Researcher: The surface this nanobody covers is one face of a helix, plus the stretch just beyond it, on a DUF3194 domain-containing protein.

The target sequence is: MPTDETVVETAAEAAQEFVFSRLRRSDVDDLDVTVTFEDGVLTVDVYVLAPDVDEDVETIADDAALTAQSAVDDLFSE

The starting nanobody is: EVKLVESGGGLVQPGGSLRLSCAASGSTSSILIMGWYRQTPGKQRDLVADITRKGLIYYGDSVKGRFTISRDNTKNTVYLQMNSLKPEDTAVYYCYGLALYNREYWGQGTQVTVSS

Modelled complex:
Amino acid sequence: MPTDETVVETAAEAAQEFVFSRLRRSDVDDLDVTVTFEDGVLTVDVYVLAPDVDEDVETIADDAALTAQSAVDDLFSE
Amino acid sequence: EVKLVESGGGLVQPGGSLRLSCAASGSTSSILIMGWYRQTPGKQRDLVADITRKGLIYYGDSVKGRFTISRDNTKNTVYLQMNSLKPEDTAVYYCYGLALYNREYWGQGTQVTVSS
């Protein structure tokens, strides 16, 4: 059984890695990943500040949160 | 608490090559991006190259095609192979690490001098 700490770290790593799979580090002015795991419920909020990019930063942040949820789901599967 | 230590700098003739290494120690499990910046006196640090844990690479325009970055995650080490060196590449090269929660780490720098 993964610990709450392992769940939170897994989510945060996945979210942050997803952001940097879509955006160059030099283009990101700020990245904030907030993860809670309470009563078996995972909440992931991703905030990205990248004012000079053409990419849709809000969609990237939302996809990062979904990626984090998928990574945690994998952690609980066999 | 990550410590980054660069090595491999030195003096080389134009057209020559150098290989830089940077080893990370301490709490290294969460270093998501490693890379290299360089700085000449009186100027800001410029990105040379970085590489994610999964191997996604970005090069600055002035070094693309001449430099190659690589990373060994088992040794927590990033490498910069610098070929076809030019006098304009003369700078202090800093190892860079980005960890979880946007924590940044820098090495102390290694001097690279390209002079005929």

Numbering is sequential along each chain, with no antibody scheme. What does that surface offer?

Modeller: The target's helix presents acidic E13 and E17, polar Q16 and S21, and nonpolar A12 and F20. Past its end come the basic R24 and R25. All the structures and outcomes here are computed predictions, not measurements.

Researcher: Is L32M/D50Q predicted to harm or help the complex?

Modeller: To harm it, severely. The binder's L32, in CDR1, rests against the target's Q16 and E17, while D50 in CDR2 only grazes target R25. The pair makes one side chain more flexible and removes the other's charge. No reliable pose emerges, and neither replacement can be blamed alone.

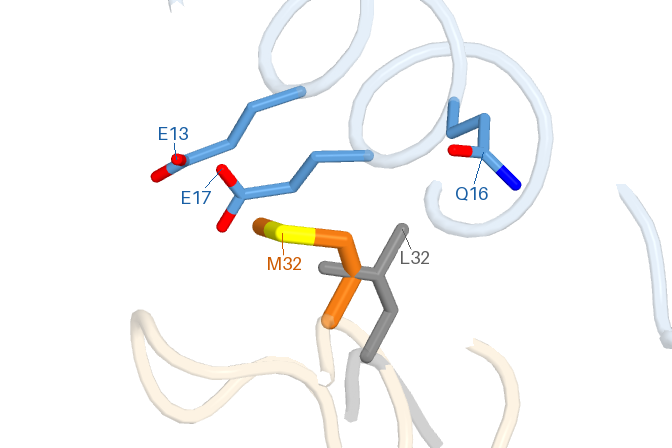
L32M near target E13, Q16 and E17, with the old side chain gray, the new one orange and target residues blue, as in every close-up. Only one of the repeated predictions is pictured each time, with dashes for its possible hydrogen bonds; the discussion ignores those that don't recur across predictions.

Researcher: Say whether S30I raises predicted binding.

Modeller: It lowers it sharply. S30 in CDR1 only brushes the target's E13, yet with isoleucine the binder has no dependable placement. A bulky nonpolar group may suit this acidic edge poorly, though so light a contact hardly explains the loss.

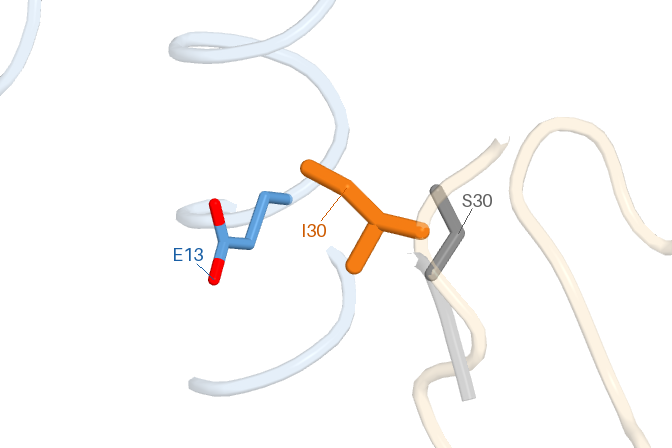
S30I beside target E13.

Researcher: If you tried L98W, what outcome would you anticipate?

Modeller: A steep predicted decline. L98 in CDR3 lies against the target's F20 and R25. Tryptophan can pair well with both aromatic rings and arginine, but this design has no credible pose. I infer that there is too little room.

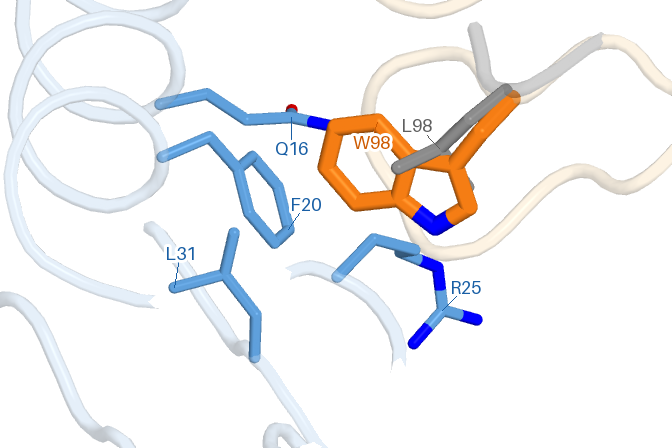
L98W laid onto the earlier design's pose, with target Q16, F20, R25 and L31.

Researcher: Would the T52I variant hurt the binder's grip?

Modeller: Yes, modelled binding weakens. T52 in CDR2 is just within reach of the target's F20. Isoleucine trades its hydroxyl for more hydrocarbon, which might seem to suit a phenyl ring, but the docking becomes uncertain.

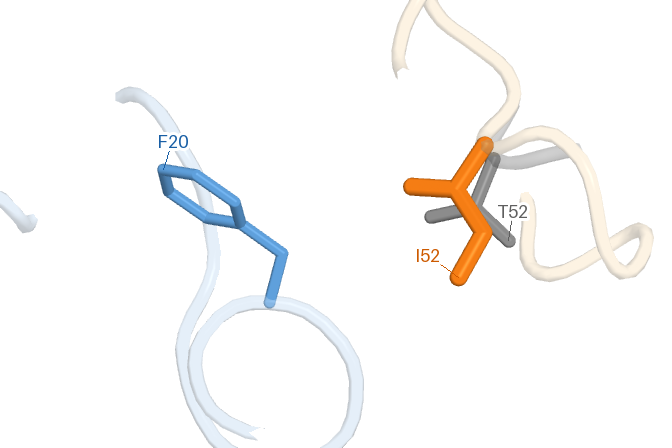
T52I beside target F20.

Researcher: Is L32Y, then, harmful or helpful?

Modeller: Very harmful, in the prediction. Where leucine fits against the target's Q16 and E17, tyrosine yields no settled arrangement. Its long, rigid side chain may not fit against the helix.

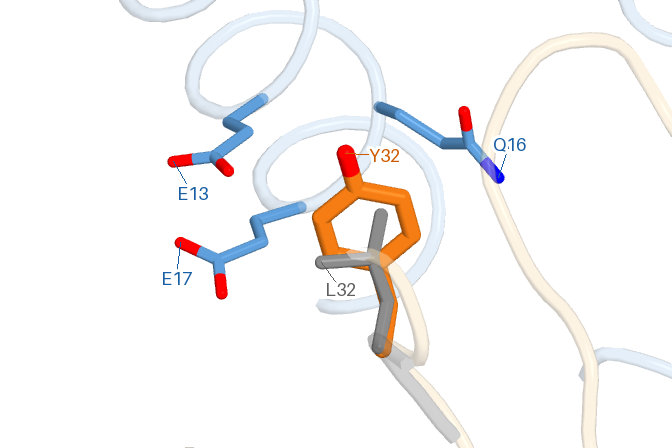
L32Y laid onto the earlier design's pose, with target E13, Q16 and E17.

Researcher: Does Y96V raise binding?

Modeller: No, predicted binding falls a long way. Y96, at the base of CDR3, hydrogen-bonds to the target's R25. Valine is short and has no polar side-chain group to replace that bond, which plausibly explains why the pose becomes unreliable.

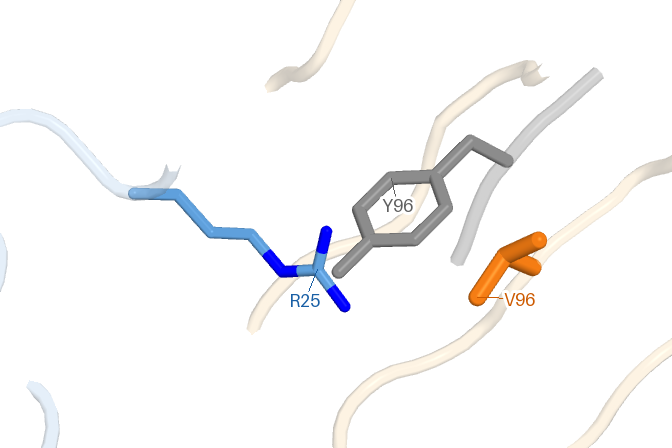
Y96V beside target R25.

Researcher: What would you anticipate from L32V?

Modeller: A large computed decline, with no trustworthy pose. Valine may be too short to reach the target's Q16 and E17 as leucine does. Since tyrosine also loses, the position seems to need leucine's particular size and shape.

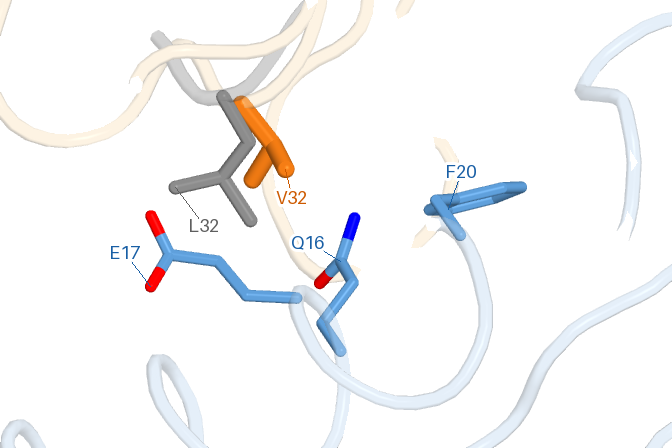
L32V laid onto the earlier design's pose, with target Q16, E17 and F20.

Researcher: Would L32V/A99T hurt the grip?

Modeller: Yes, the expected loss is heavy. A99 in CDR3 makes only glancing contact with the target's Q16, and threonine adds a branch and a hydroxyl there. The binding mode stays unresolved. L32V is damaging alone, so this shows only that A99T doesn't rescue it.

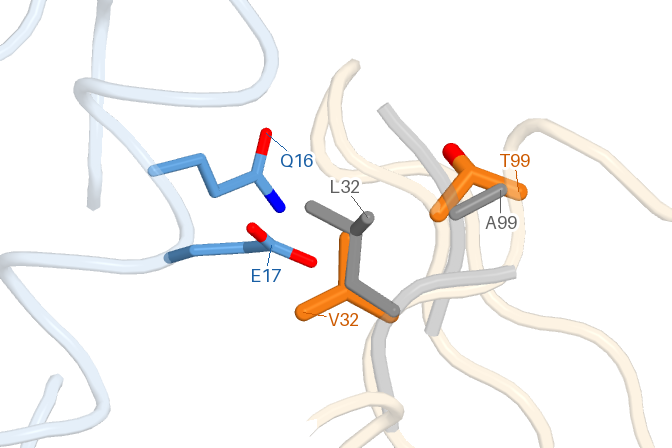
L32V/A99T laid onto the earlier design's pose, with target Q16 and E17.

Researcher: Is R53L harmful or helpful?

Modeller: It is predicted to be harmful. R53 in CDR2 forms salt bridges with the target's E13 and E17. Leucine has no charge to offer those carboxylates, which probably accounts for the uncertain placement.

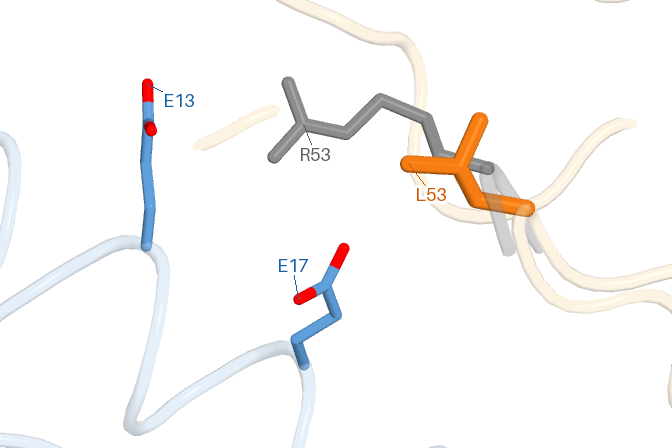
R53L beside target E13 and E17.

Researcher: Say whether N102F raises binding.

Modeller: It does, by a large predicted margin, and this design becomes the current lead. N102 in CDR3 only skims the target's Q16, R25, D30 and L31. Phenylalanine settles against F20, R25, V28, D29, D30 and L31, reaching the target's strand. The ring apparently fills a partly nonpolar hollow that the small, polar asparagine leaves open.

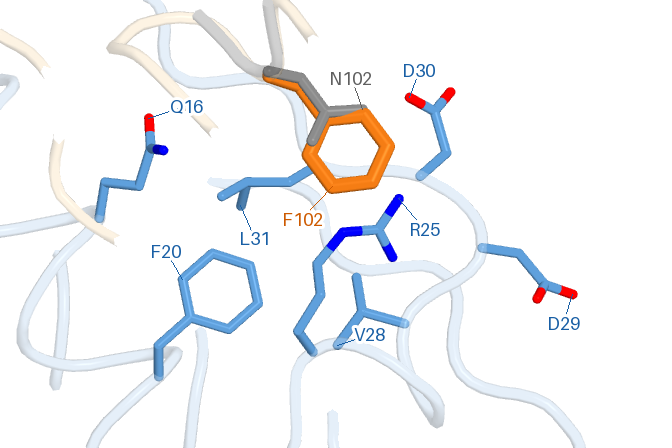
N102F among target Q16, F20, R25, V28, D29, D30 and L31.

Researcher: If you tried T52S on that lead, what would you expect?

Modeller: A decline in predicted binding. Serine keeps the hydroxyl but drops the methyl group, and the faint contact with the target's F20 disappears. Isoleucine loses here too, so threonine's combination of modest bulk and polarity may be what matters.

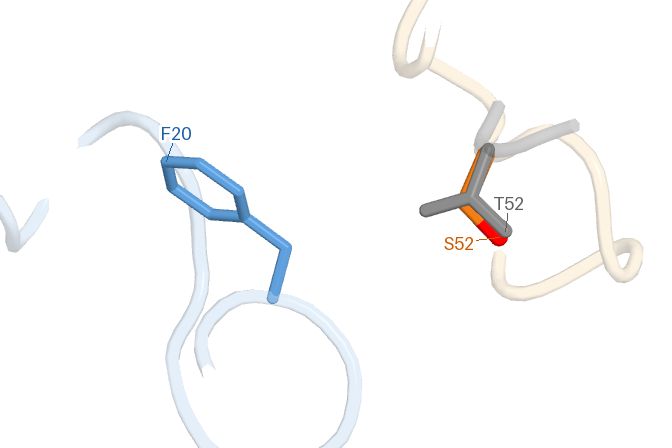
T52S beside target F20.

Researcher: Would Y101S hurt the grip?

Modeller: Yes, greatly, according to the prediction. Y101 in CDR3 covers the target's A12, and its backbone hydrogen-bonds to Q16. Serine could in principle keep that bond, but no convincing pose remains. The ring likely supplies packing that also holds the loop in place.

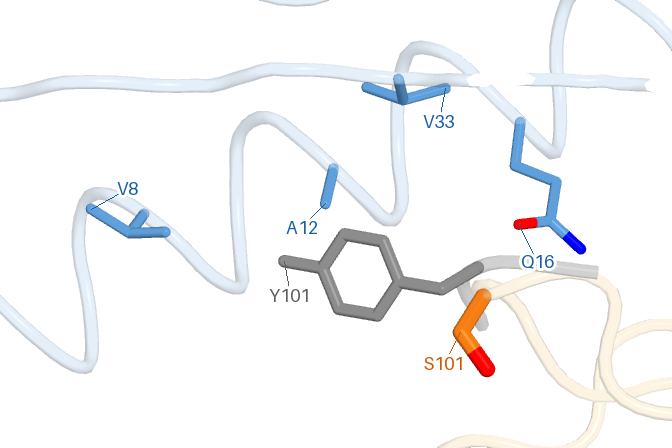
Y101S laid onto the earlier design's pose, with target V8, A12, Q16 and V33.

Researcher: Is R103K/E104D harmful or helpful?

Modeller: Helpful in the prediction, so both replacements join N102F in the current lead. Binder position 103 has no lasting target contact as either arginine or lysine. Position 104 keeps its salt bridge to the target's R25 with the shorter aspartate. These CDR3 contacts don't explain the gain, and neither replacement can take the credit alone.

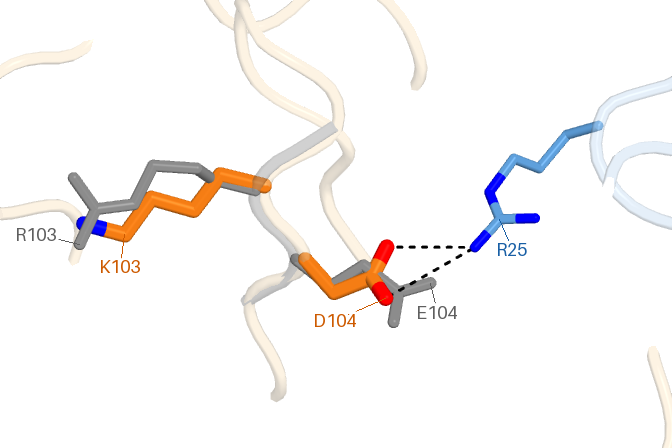
R103K/E104D with target R25.

Researcher: Does L32F/F102I raise binding?

Modeller: No, modelled binding drops steeply. The binder's F32 keeps the contacts with target Q16 and E17 and adds E13. I102, however, retains only F20 and L31, losing R25, V28, D29, D30 and the lead's backbone hydrogen bond to Q16. An underfilled hollow is a plausible cause, but position 32 is sensitive too, so both may contribute.

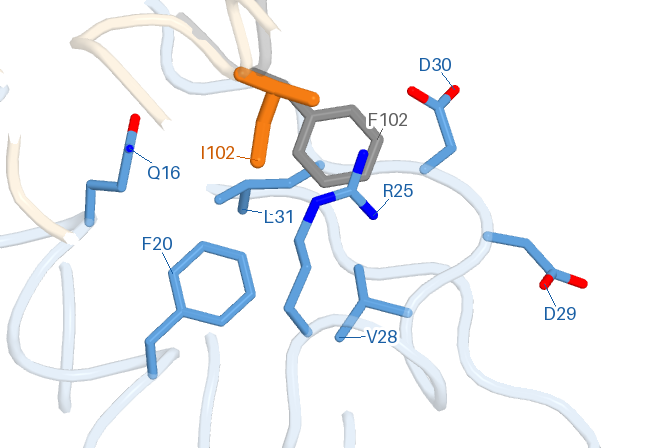
F102I among target Q16, F20, R25, V28, D29, D30 and L31.

Researcher: What would you anticipate from A99R?

Modeller: Essentially no predicted change, so the lead keeps alanine. In the lead, the binder's A99 hydrogen-bonds to the target's Q16 through its backbone, and arginine does the same. The long side chain finds no partner, presumably because it points away.

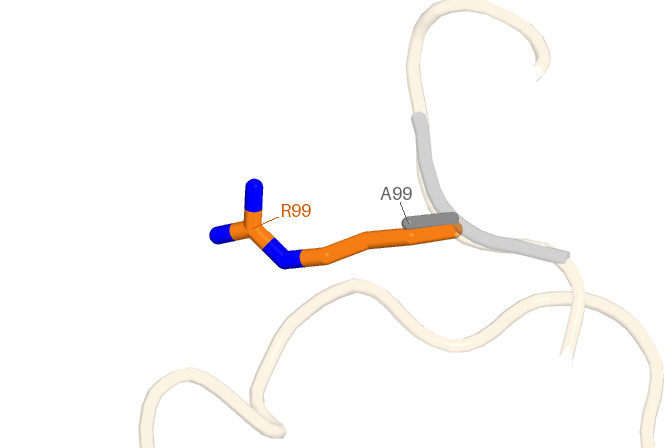
A99R, with no target residue close enough to be drawn.

Researcher: Would Y58D/D104E hurt the grip?

Modeller: No, predicted binding holds about steady, and the lead stays. Y58 in CDR2 leans on the target's R24 and hydrogen-bonds to it. Aspartate keeps the contact and forms a salt bridge instead. Glutamate at binder position 104 still pairs with target R25. Both arginines keep suitable partners, though opposing effects of the two replacements could be cancelling.

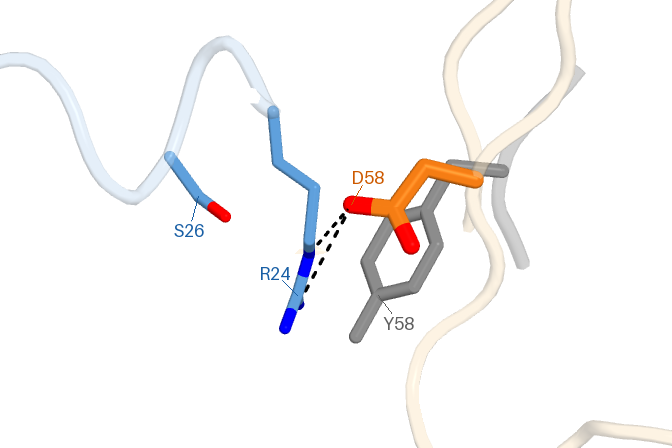
Y58D beside target R24 and S26.

Researcher: Which design comes out best overall?

Modeller: The one carrying N102F/R103K/E104D. It is predicted to bind far better than the start, and its interface is modelled with confidence.

Its sequence is: EVKLVESGGGLVQPGGSLRLSCAASGSTSSILIMGWYRQTPGKQRDLVADITRKGLIYYGDSVKGRFTISRDNTKNTVYLQMNSLKPEDTAVYYCYGLALYFKDYWGQGTQVTVSS

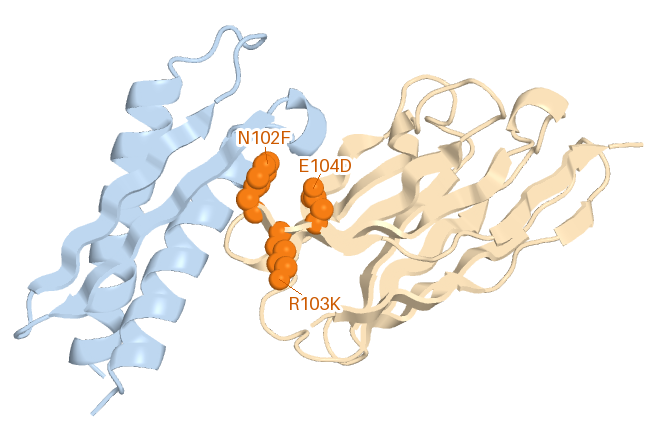
The whole final complex, with the target pale blue, the binder pale orange and the side chains that differ from the start as orange spheres.

Researcher: So what does this target want from a binder?

Modeller: The predictions favor an aromatic ring at binder position 102, filling the space between the target's F20, R25 and the strand around L31. They favor keeping leucine at 32 against Q16 and E17, leucine at 98 against F20, and tyrosine at 101 over A12. Binder I33, L56 and L100 also line the interface, but their tolerance for change is unknown.

Around that packing, they favor complementary polar groups: arginine at 53 for the target's E13 and E17, and tyrosine at 96 plus an acid at 104 for R25. The K103/D104 pair is preferred, while positions 58 and 99 appear more forgiving.

They argue against resizing L32, enlarging L98, shrinking Y96 or Y101, and removing the charge of R53. Even the binder's S30 and T52, which hardly meet the target, fare best unchanged.